# Substitutions in an antibody Fv designed against a bacterial DUF3601 domain-containing protein

Target sequence: MSRFEVGKCYRVKKSFTALRDKFETGELLTYKESAYSRYDGITGHIFRDETPSTRVWDIYDGDTPDFGDLFEEVR

Starting heavy and light chains: VH: QVQLQESGPGLVAPSQSLSITCTVSGFSFSKVSVNWVRQPPGKGLEWLGMINYNGETFYNSALKSRLSISKDNSKSQVFLKMNSLHTDDTARYYCARLAEGRTDYWGQGTTLTVSS VL: DIVLTQSPASLSASVGETVTITCRASGNVSALLAWYQQKQGKSPQLLVYYAFILLDGVPSRFSGSGSGTQYSLKINSLQPEDFGSYYCQHWGSSDMTFGGGTKLEIK

Computed backbone of the complex, before any changes:
Amino acid sequence: MSRFEVGKCYRVKKSFTALRDKFETGELLTYKESAYSRYDGITGHIFRDETPSTRVWDIYDGDTPDFGDLFEEVR
Amino acid sequence: QVQLQESGPGLVAPSQSLSITCTVSGFSFSKVSVNWVRQPPGKGLEWLGMINYNGETFYNSALKSRLSISKDNSKSQVFLKMNSLHTDDTARYYCARLAEGRTDYWGQGTTLTVSS
Amino acid sequence: DIVLTQSPASLSASVGETVTITCRASGNVSALLAWYQQKQGKSPQLLVYYAFILLDGVPSRFSGSGSGTQYSLKINSLQPEDFGSYYCQHWGSSDMTFGGGTKLEIK
């Protein structure tokens, strides 16, 4: 999948660590929005987990992670 | 351990120029941006400008004609220059790191007094 | 430019009370909003980033909320160390801006 859709639920396919947040296999996340800061070159993908807490997957410019390797759409 | 430390002249006469150095340690410049922020006595925070990880500079539009920000990557230093000082420029001047989506580290600040 | 309007400008409260400070943006800030605490004579300290996420070490009695143009910082069960000034900040594709601040004083 090349991008997230607002309000859709995703499952973490395999554990990984973002800049400061950890995502574990099997976690369910509802996508809220993405934000970009040109000042530090970071895109943040913002989710809500089931507790509910806000989670952020942040990616530096130039990094090219494969979204489909990390997440799968649920529903 | 990440640190930012400002150093400057303390007291300067009106119409003169200010030069403040921010020395950064405990991390690489390659992925960070450095902000300059000031706070007049008893007042709020005012963003002055920044230099990003690519060396591109951005300035507060109201102050742009008087400001210059530069850096020396080999020394991990960022420089703020302000020309044509007024007494209204009296403030505490901070440098602060923007990295990893957050402004998490601030220097202690250095006080500038502009007095005739 | 995004203008951030904080309210109230000042607030008196007692230890143990719950308070809410608001930050209204003139345009959508897309969760690129932070909250800072500044105690008298000290540098600002980051509390909340991405509007909702507490910096490690910040007590859980602090929480950020909001969406679009309306954001809030809530402090449950105020402690003596929570008194000081609070600022919101936005940065993103527009110039960086701070709110005007909220001074939180002991009653």

The site combines target strands, including Ala35, Ser37, Ile42, Ile46, Thr54, Val56 and Asp58, with loops bearing Leu19, Arg20, Arg38, Tyr39 and Asp40. Initially, both antibody chains surround target Tyr39, while light-chain Tyr49 and Tyr50 lie against target Arg20. Numbering is sequential along each chain.

All structures and outcomes here come from computation, with no affinity measured. Each trial modifies the running best and is compared with it.

## Trial 1: light-chain Ala31Leu and Ser94His

This pair leaves predicted binding essentially unchanged and is not kept. In CDR-L1, leucine rests against target Glu33 and Ile46, which alanine only grazes. His94 preserves the backbone hydrogen bond to target Tyr39. Light-chain Gly92 gains a backbone bond with target Arg38, while heavy-chain Leu98 loses contact with target Asp40.

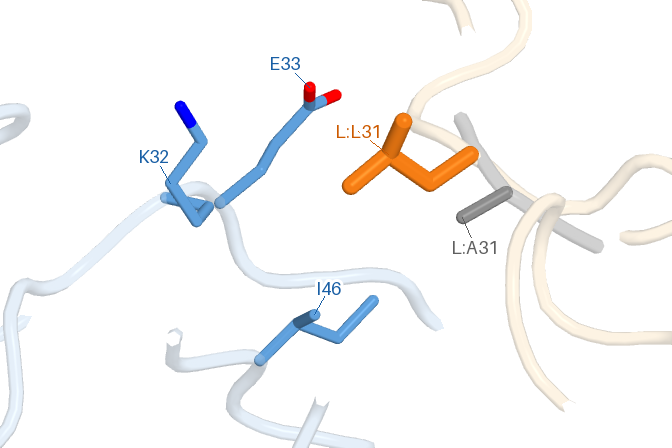
Light-chain Ala31Leu near target Glu33 and Ile46, with the old side chain gray, the new one orange and target residues blue. Here and below, any dashes link polar atoms that lie close in one sampled model; the discussion ignores those that don't recur across predictions.

## Trial 2: heavy-chain Ser33Leu and Phe58Tyr, light-chain Tyr50Phe

These substitutions underperform in silico and are dropped. Originally, Ser33 hydrogen-bonds to the backbone of target Tyr39, Phe58 contacts target Arg38 and Tyr39, and Tyr50 contacts target Arg20 and Val56. Losing the serine hydroxyl could matter, but the variant cannot be placed reliably and the three effects are inseparable.

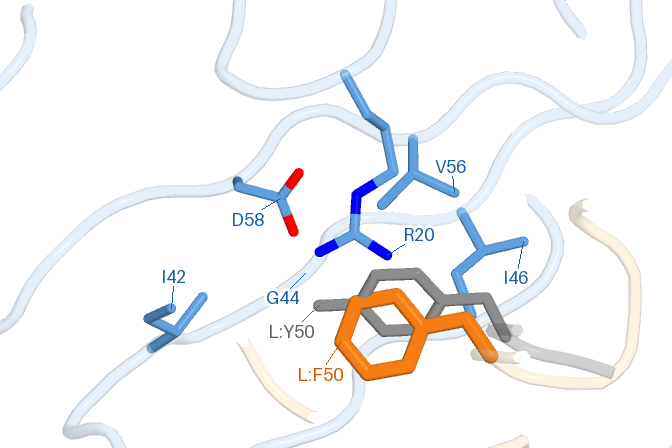
Light-chain Tyr50Phe near target Arg20, Val56 and Asp58.

## Trial 3: heavy-chain Val32Ser

The prediction hardly moves, so the starting design remains the running best. Neither residue at this CDR-H1 position contacts the target consistently, which probably explains the indifference.

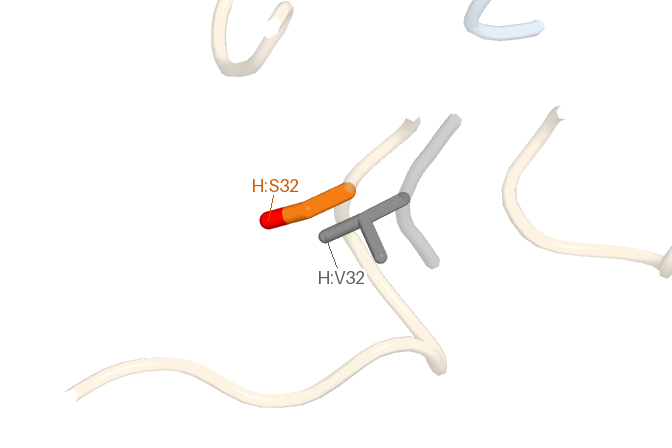
Heavy-chain Val32Ser, with no target residue close enough to draw.

## Trial 4: heavy-chain Ser33Thr, light-chain Ser93Val

The result is a predicted loss, and both serines stay. Ser33 bonds to the target Tyr39 backbone, whereas Ser93 only brushes target Tyr36 and Arg38. Threonine retains a hydroxyl, but either branched replacement might crowd its surroundings. The variant's placement is too uncertain to tell.

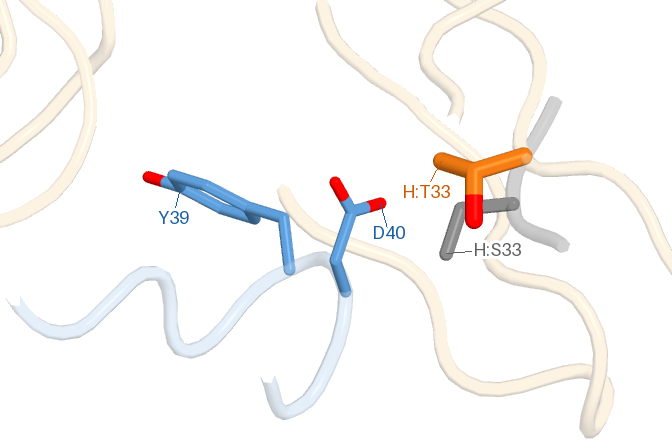
Heavy-chain Ser33Thr near target Tyr39 and Asp40.

## Trial 5: heavy-chain Glu100Arg, light-chain Ser94Asp

This variant comes out behind in the prediction and is discarded. Glu100, in CDR-H3, lies against target Leu19 and makes a backbone hydrogen bond to target Arg20; Ser94 makes one to target Tyr39. Both substitutions alter charge, but no dependable model shows what becomes of these contacts.

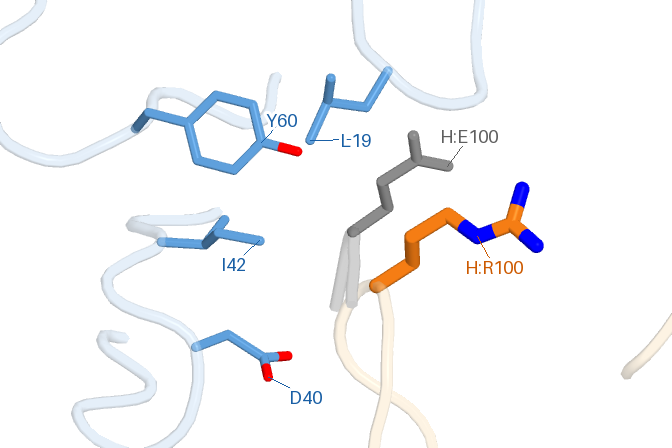
Heavy-chain Glu100Arg near target Leu19, Asp40 and Tyr60.

## Trial 6: heavy-chain Glu100Arg, light-chain Tyr49Trp

Predicted binding is weaker, and neither substitution is kept. Arg100 only skims target Leu19, Arg20 and Tyr60, losing glutamate's packing and backbone bond. Trp49, in the framework, still contacts target Arg20 but lacks tyrosine's hydrogen bond. Extra positive charge near Arg20 may contribute to both Glu100Arg results, although neither trial isolates it.

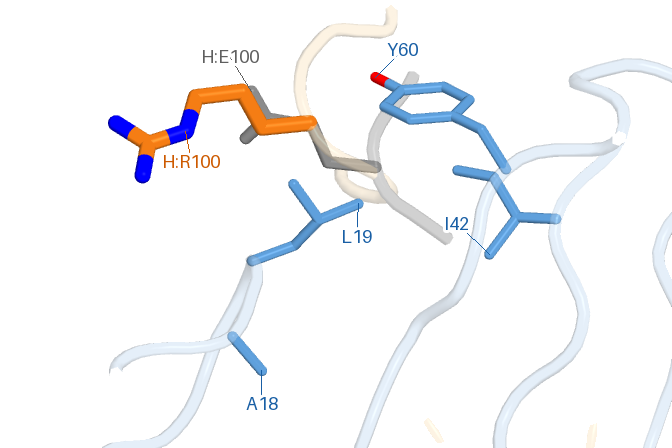
Heavy-chain Glu100Arg near target Leu19, Ile42 and Tyr60.

## Trial 7: light-chain Ser30Phe

Alone, this substitution brings a predicted loss, so serine stays. Ser30, in CDR-L1, sits at the fringe of target Glu33, Ser34, Ala35 and Ile46. An aromatic ring may be too bulky here, though the variant gives no trustworthy structure to check.

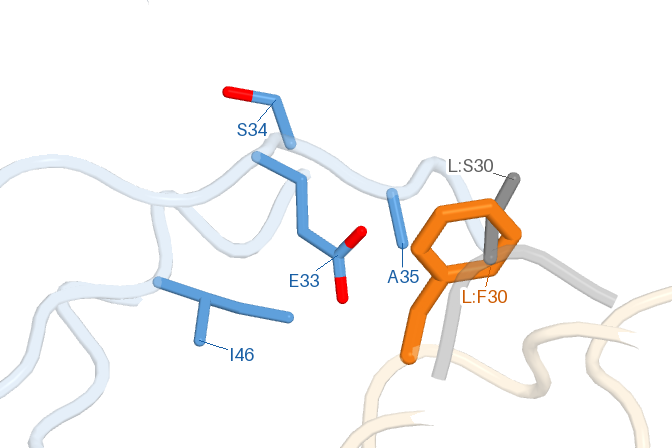
Light-chain Ser30Phe near target Glu33, Ser34, Ala35 and Ile46.

## Trial 8: heavy-chain Leu98Phe, light-chain Ser94Thr

The pair outperforms the starting design in silico and becomes the running best. Like leucine, Phe98 contacts target Tyr39 and Asp40, and its broader ring may fit the tyrosine better. Thr94 keeps the backbone bond to Tyr39. Light-chain Tyr50 now reaches target Ile46 and hydrogen-bonds to Asp58, and the bond between light-chain Gly92 and target Arg38 appears. Neither substitution can be credited separately.

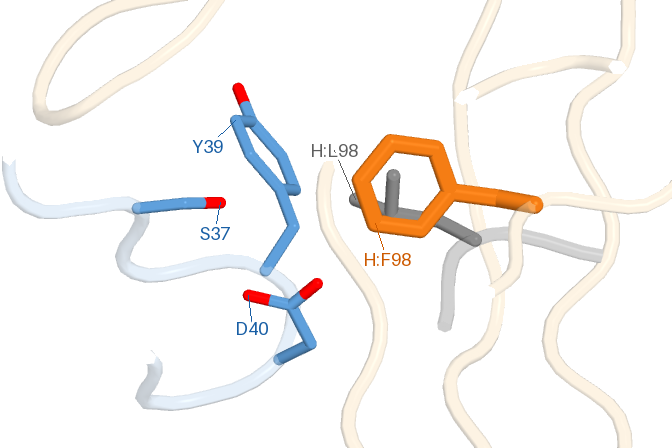
Heavy-chain Leu98Phe near target Ser37, Tyr39 and Asp40.

## Trial 9: heavy-chain Ala99His

Predicted binding stays about level, leaving the running best in place. Although this position lies in CDR-H3, neither alanine nor histidine engages the target steadily.

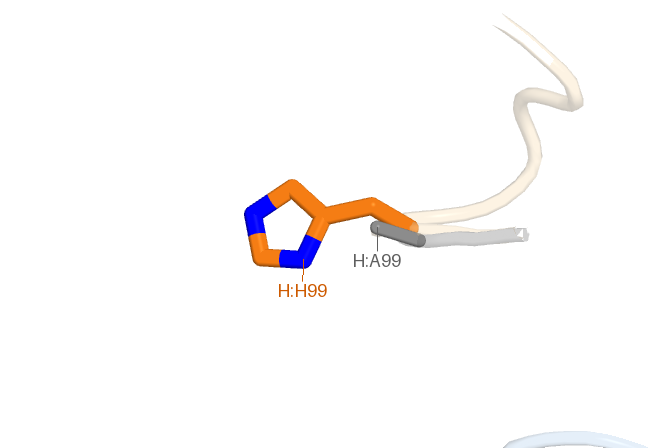
Heavy-chain Ala99His, with no target residue within drawing range.

## Trial 10: heavy-chain Tyr53Lys and Ala99His, light-chain Ile53Leu

Together these yield a predicted gain, and all three enter the running best. Heavy-chain position 53 trades a glancing contact with target Asp40 for one with Tyr60, and His99 remains unengaged. In CDR-L2, leucine contacts target Thr54 and Val56, where isoleucine reaches only Thr54. That broader nonpolar contact is a plausible but untested cause. Meanwhile, light-chain Tyr50 loses target Ile46, and the Gly92 bond disappears.

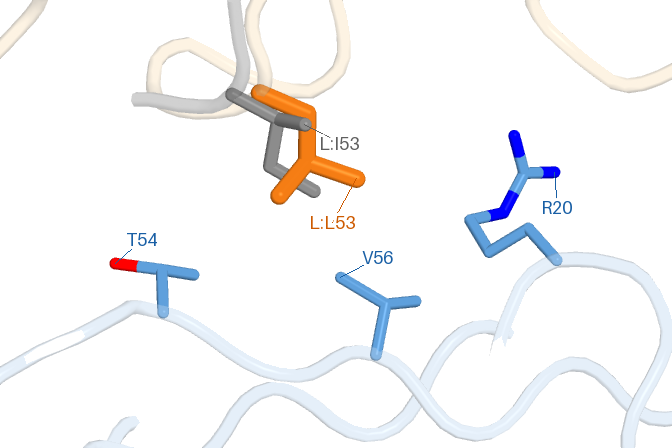
Light-chain Ile53Leu near target Arg20, Thr54 and Val56.

## Trial 11: heavy-chain Phe58Arg, light-chain Leu32Pro and Phe52Pro

A large predicted loss rules out this combination. Phe58 normally contacts target Arg38 and Tyr39, Leu32 target Ala35, and Phe52 target Thr54. Arginine could repel Arg38, and prolines could distort the light-chain loops, but without a reliable complex these remain conjectures.

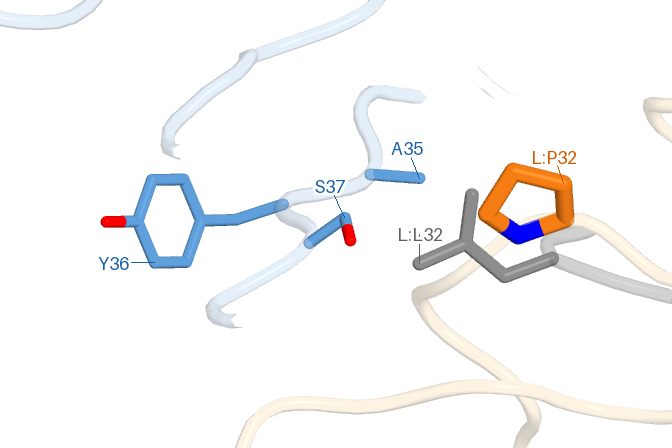
Light-chain Leu32Pro, overlaid on the earlier design's pose, near target Ala35, Tyr36 and Ser37.

## Trial 12: light-chain Tyr50Val

Valine underperforms in silico, so tyrosine is retained. The smaller CDR-L2 side chain contacts target Ile46 but gives up Arg20 and Val56, suggesting that the ring's reach matters. The bond between light-chain Gly92 and target Arg38 returns. Having accompanied a tie, a gain and a loss, it is a poor guide to outcome.

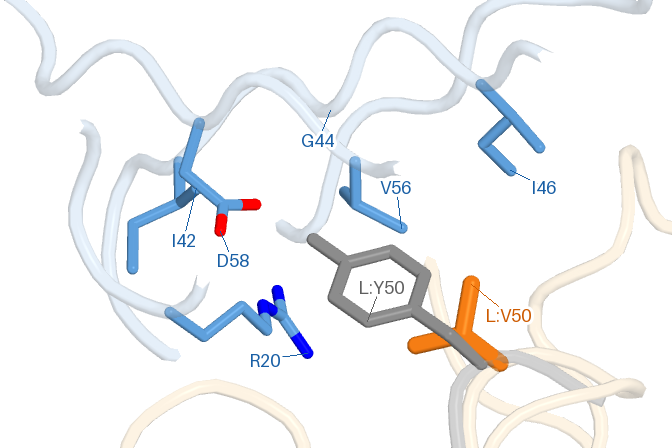
Light-chain Tyr50Val near target Arg20, Ile46 and Val56.

## Trial 13: light-chain Gly92Pro and Ser93Ala

This pair falls far behind in the prediction and is dropped. Pro92 grazes target Arg38 and Tyr39 instead of Tyr36, and Ala93 gains a backbone hydrogen bond to Arg38. These contacts do not explain the loss. Replacing flexible glycine with proline may strain CDR-L3.

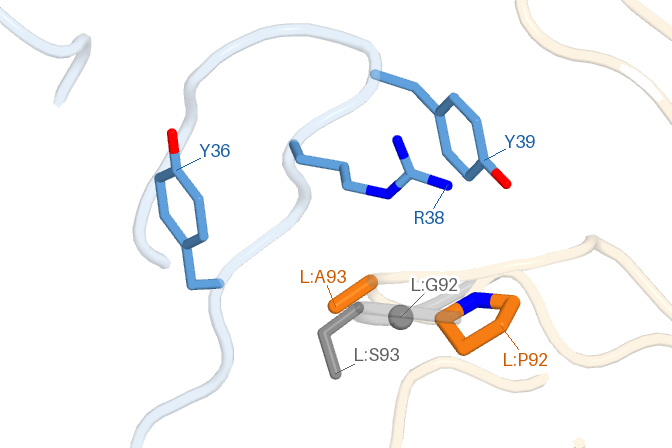
Light-chain Gly92Pro and Ser93Ala near target Tyr36, Arg38 and Tyr39.

## Trial 14: heavy-chain Asn52Met and Gly101Tyr

Predicted binding is weaker with these substitutions, and the running best stands. Met52 contacts target Tyr39 more fully than asparagine does. Gly101 here only brushes target Arg20 and Asp40, whereas tyrosine meets Ser37, Ile42 and Asp58, hydrogen-bonds to Asp58, and bonds through its backbone to Asp40.

Neighbors shift, however. Heavy-chain Glu100 switches its backbone bond from target Arg20 to Asp40, light-chain Tyr50 leaves Arg20 for target Ala35, and heavy-chain Arg102 no longer sits near the like-charged Arg20. Disengaging Arg20 may outweigh the new contacts, and either substitution could be responsible.

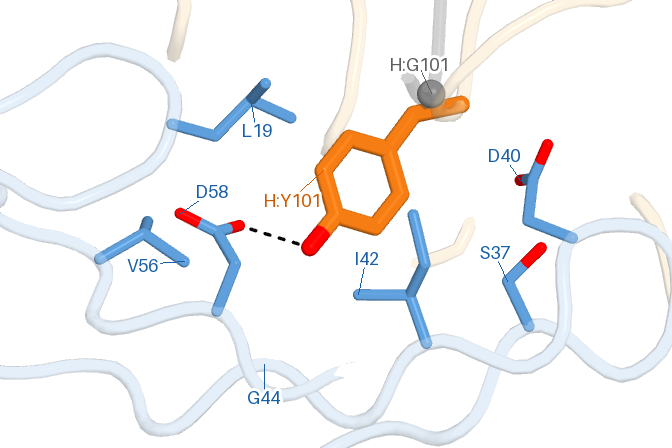
Heavy-chain Gly101Tyr near target Ser37, Asp40, Ile42 and Asp58.

## Trial 15: heavy-chain Met50Lys

This single substitution causes a large predicted loss and is rejected. Met50, in CDR-H2, lies against target Tyr39. Lysine probably forces a charge into the largely nonpolar enclosure around that ring, although its position cannot be modelled confidently.

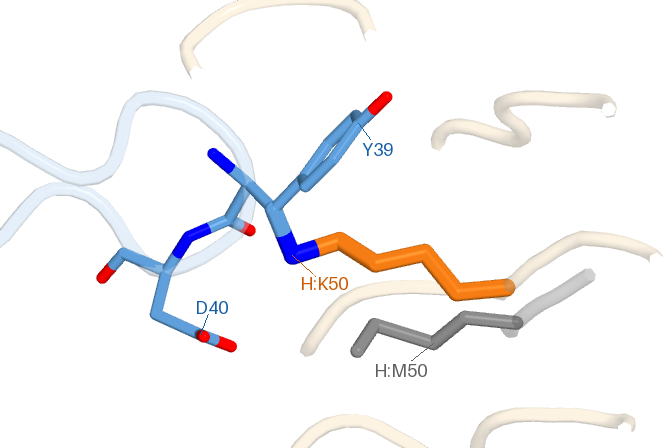
Heavy-chain Met50Lys near target Tyr39 and Asp40.

## Trial 16: heavy-chain Gly101Val

Valine comes out far ahead in the prediction and joins the running best. Where glycine only brushes target Arg20 and Asp40, valine nestles against Ser37 and Ile42 and makes a backbone hydrogen bond to Asp40. Tyr101 makes these contacts too, but with valine the neighbors keep their hold on Arg20. A compact nonpolar side chain seems to fill the space without displacing them.

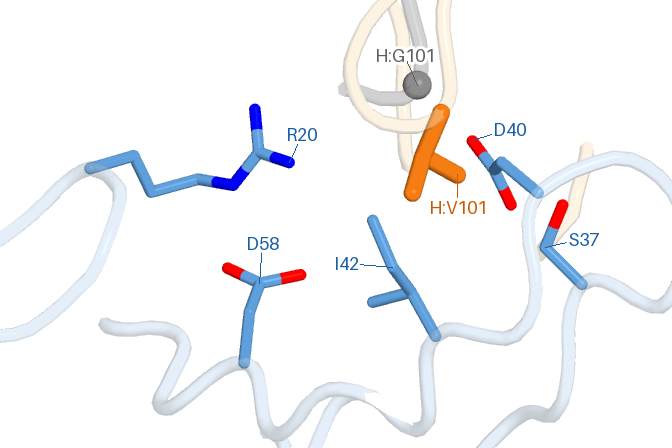
Heavy-chain Gly101Val near target Ser37, Asp40 and Ile42.

## The resulting design

The best design overall carries heavy-chain Tyr53Lys, Leu98Phe, Ala99His and Gly101Val, with light-chain Ile53Leu and Ser94Thr. Its interface is modelled confidently, and it far outperforms the starting design in silico.

Final heavy and light chains: VH: QVQLQESGPGLVAPSQSLSITCTVSGFSFSKVSVNWVRQPPGKGLEWLGMINKNGETFYNSALKSRLSISKDNSKSQVFLKMNSLHTDDTARYYCARFHEVRTDYWGQGTTLTVSS VL: DIVLTQSPASLSASVGETVTITCRASGNVSALLAWYQQKQGKSPQLLVYYAFLLLDGVPSRFSGSGSGTQYSLKINSLQPEDFGSYYCQHWGSTDMTFGGGTKLEIK

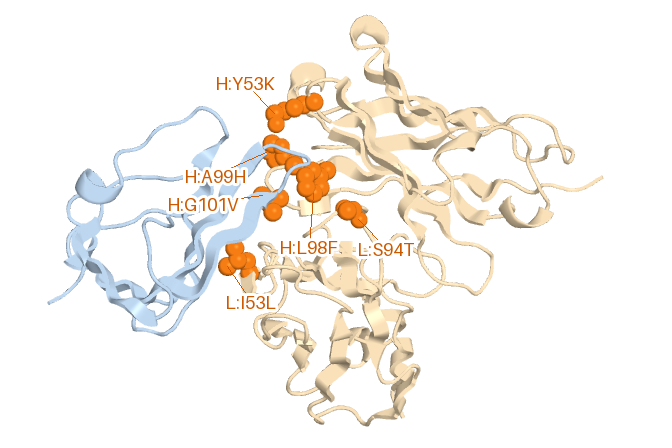
The whole final complex, with the target pale blue, the binder pale orange and side chains that differ from the start as orange spheres.

## What this target wants from a binder

The predictions favor an aromatic and nonpolar enclosure for target Tyr39, formed by heavy-chain Trp47, Met50, Phe58 and Phe98 and light-chain Trp91 and Met96. Heavy-chain Asn52 and light-chain Thr94 add hydrogen bonds. The clearest single gain comes from a compact nonpolar side chain, valine, at heavy-chain position 101, against target Ser37 and Ile42.

They also favor keeping target Arg20 engaged by light-chain Tyr49 and Tyr50 and the backbone of heavy-chain Glu100. Tyr50 additionally spans target Ile46 and Val56 and bonds to Asp58, while light-chain Leu32, Phe52 and Leu53 supply nonpolar contacts along the strands.

The single substitutions argue against lysine at heavy-chain position 50, a bulky ring at light-chain position 30 and a short side chain at light-chain position 50. Less certainly, because they occur only in combinations, the predictions disfavor prolines in the light-chain loops, arginine or tyrosine at heavy-chain positions 100 and 101 respectively, and branched replacements for heavy-chain Ser33.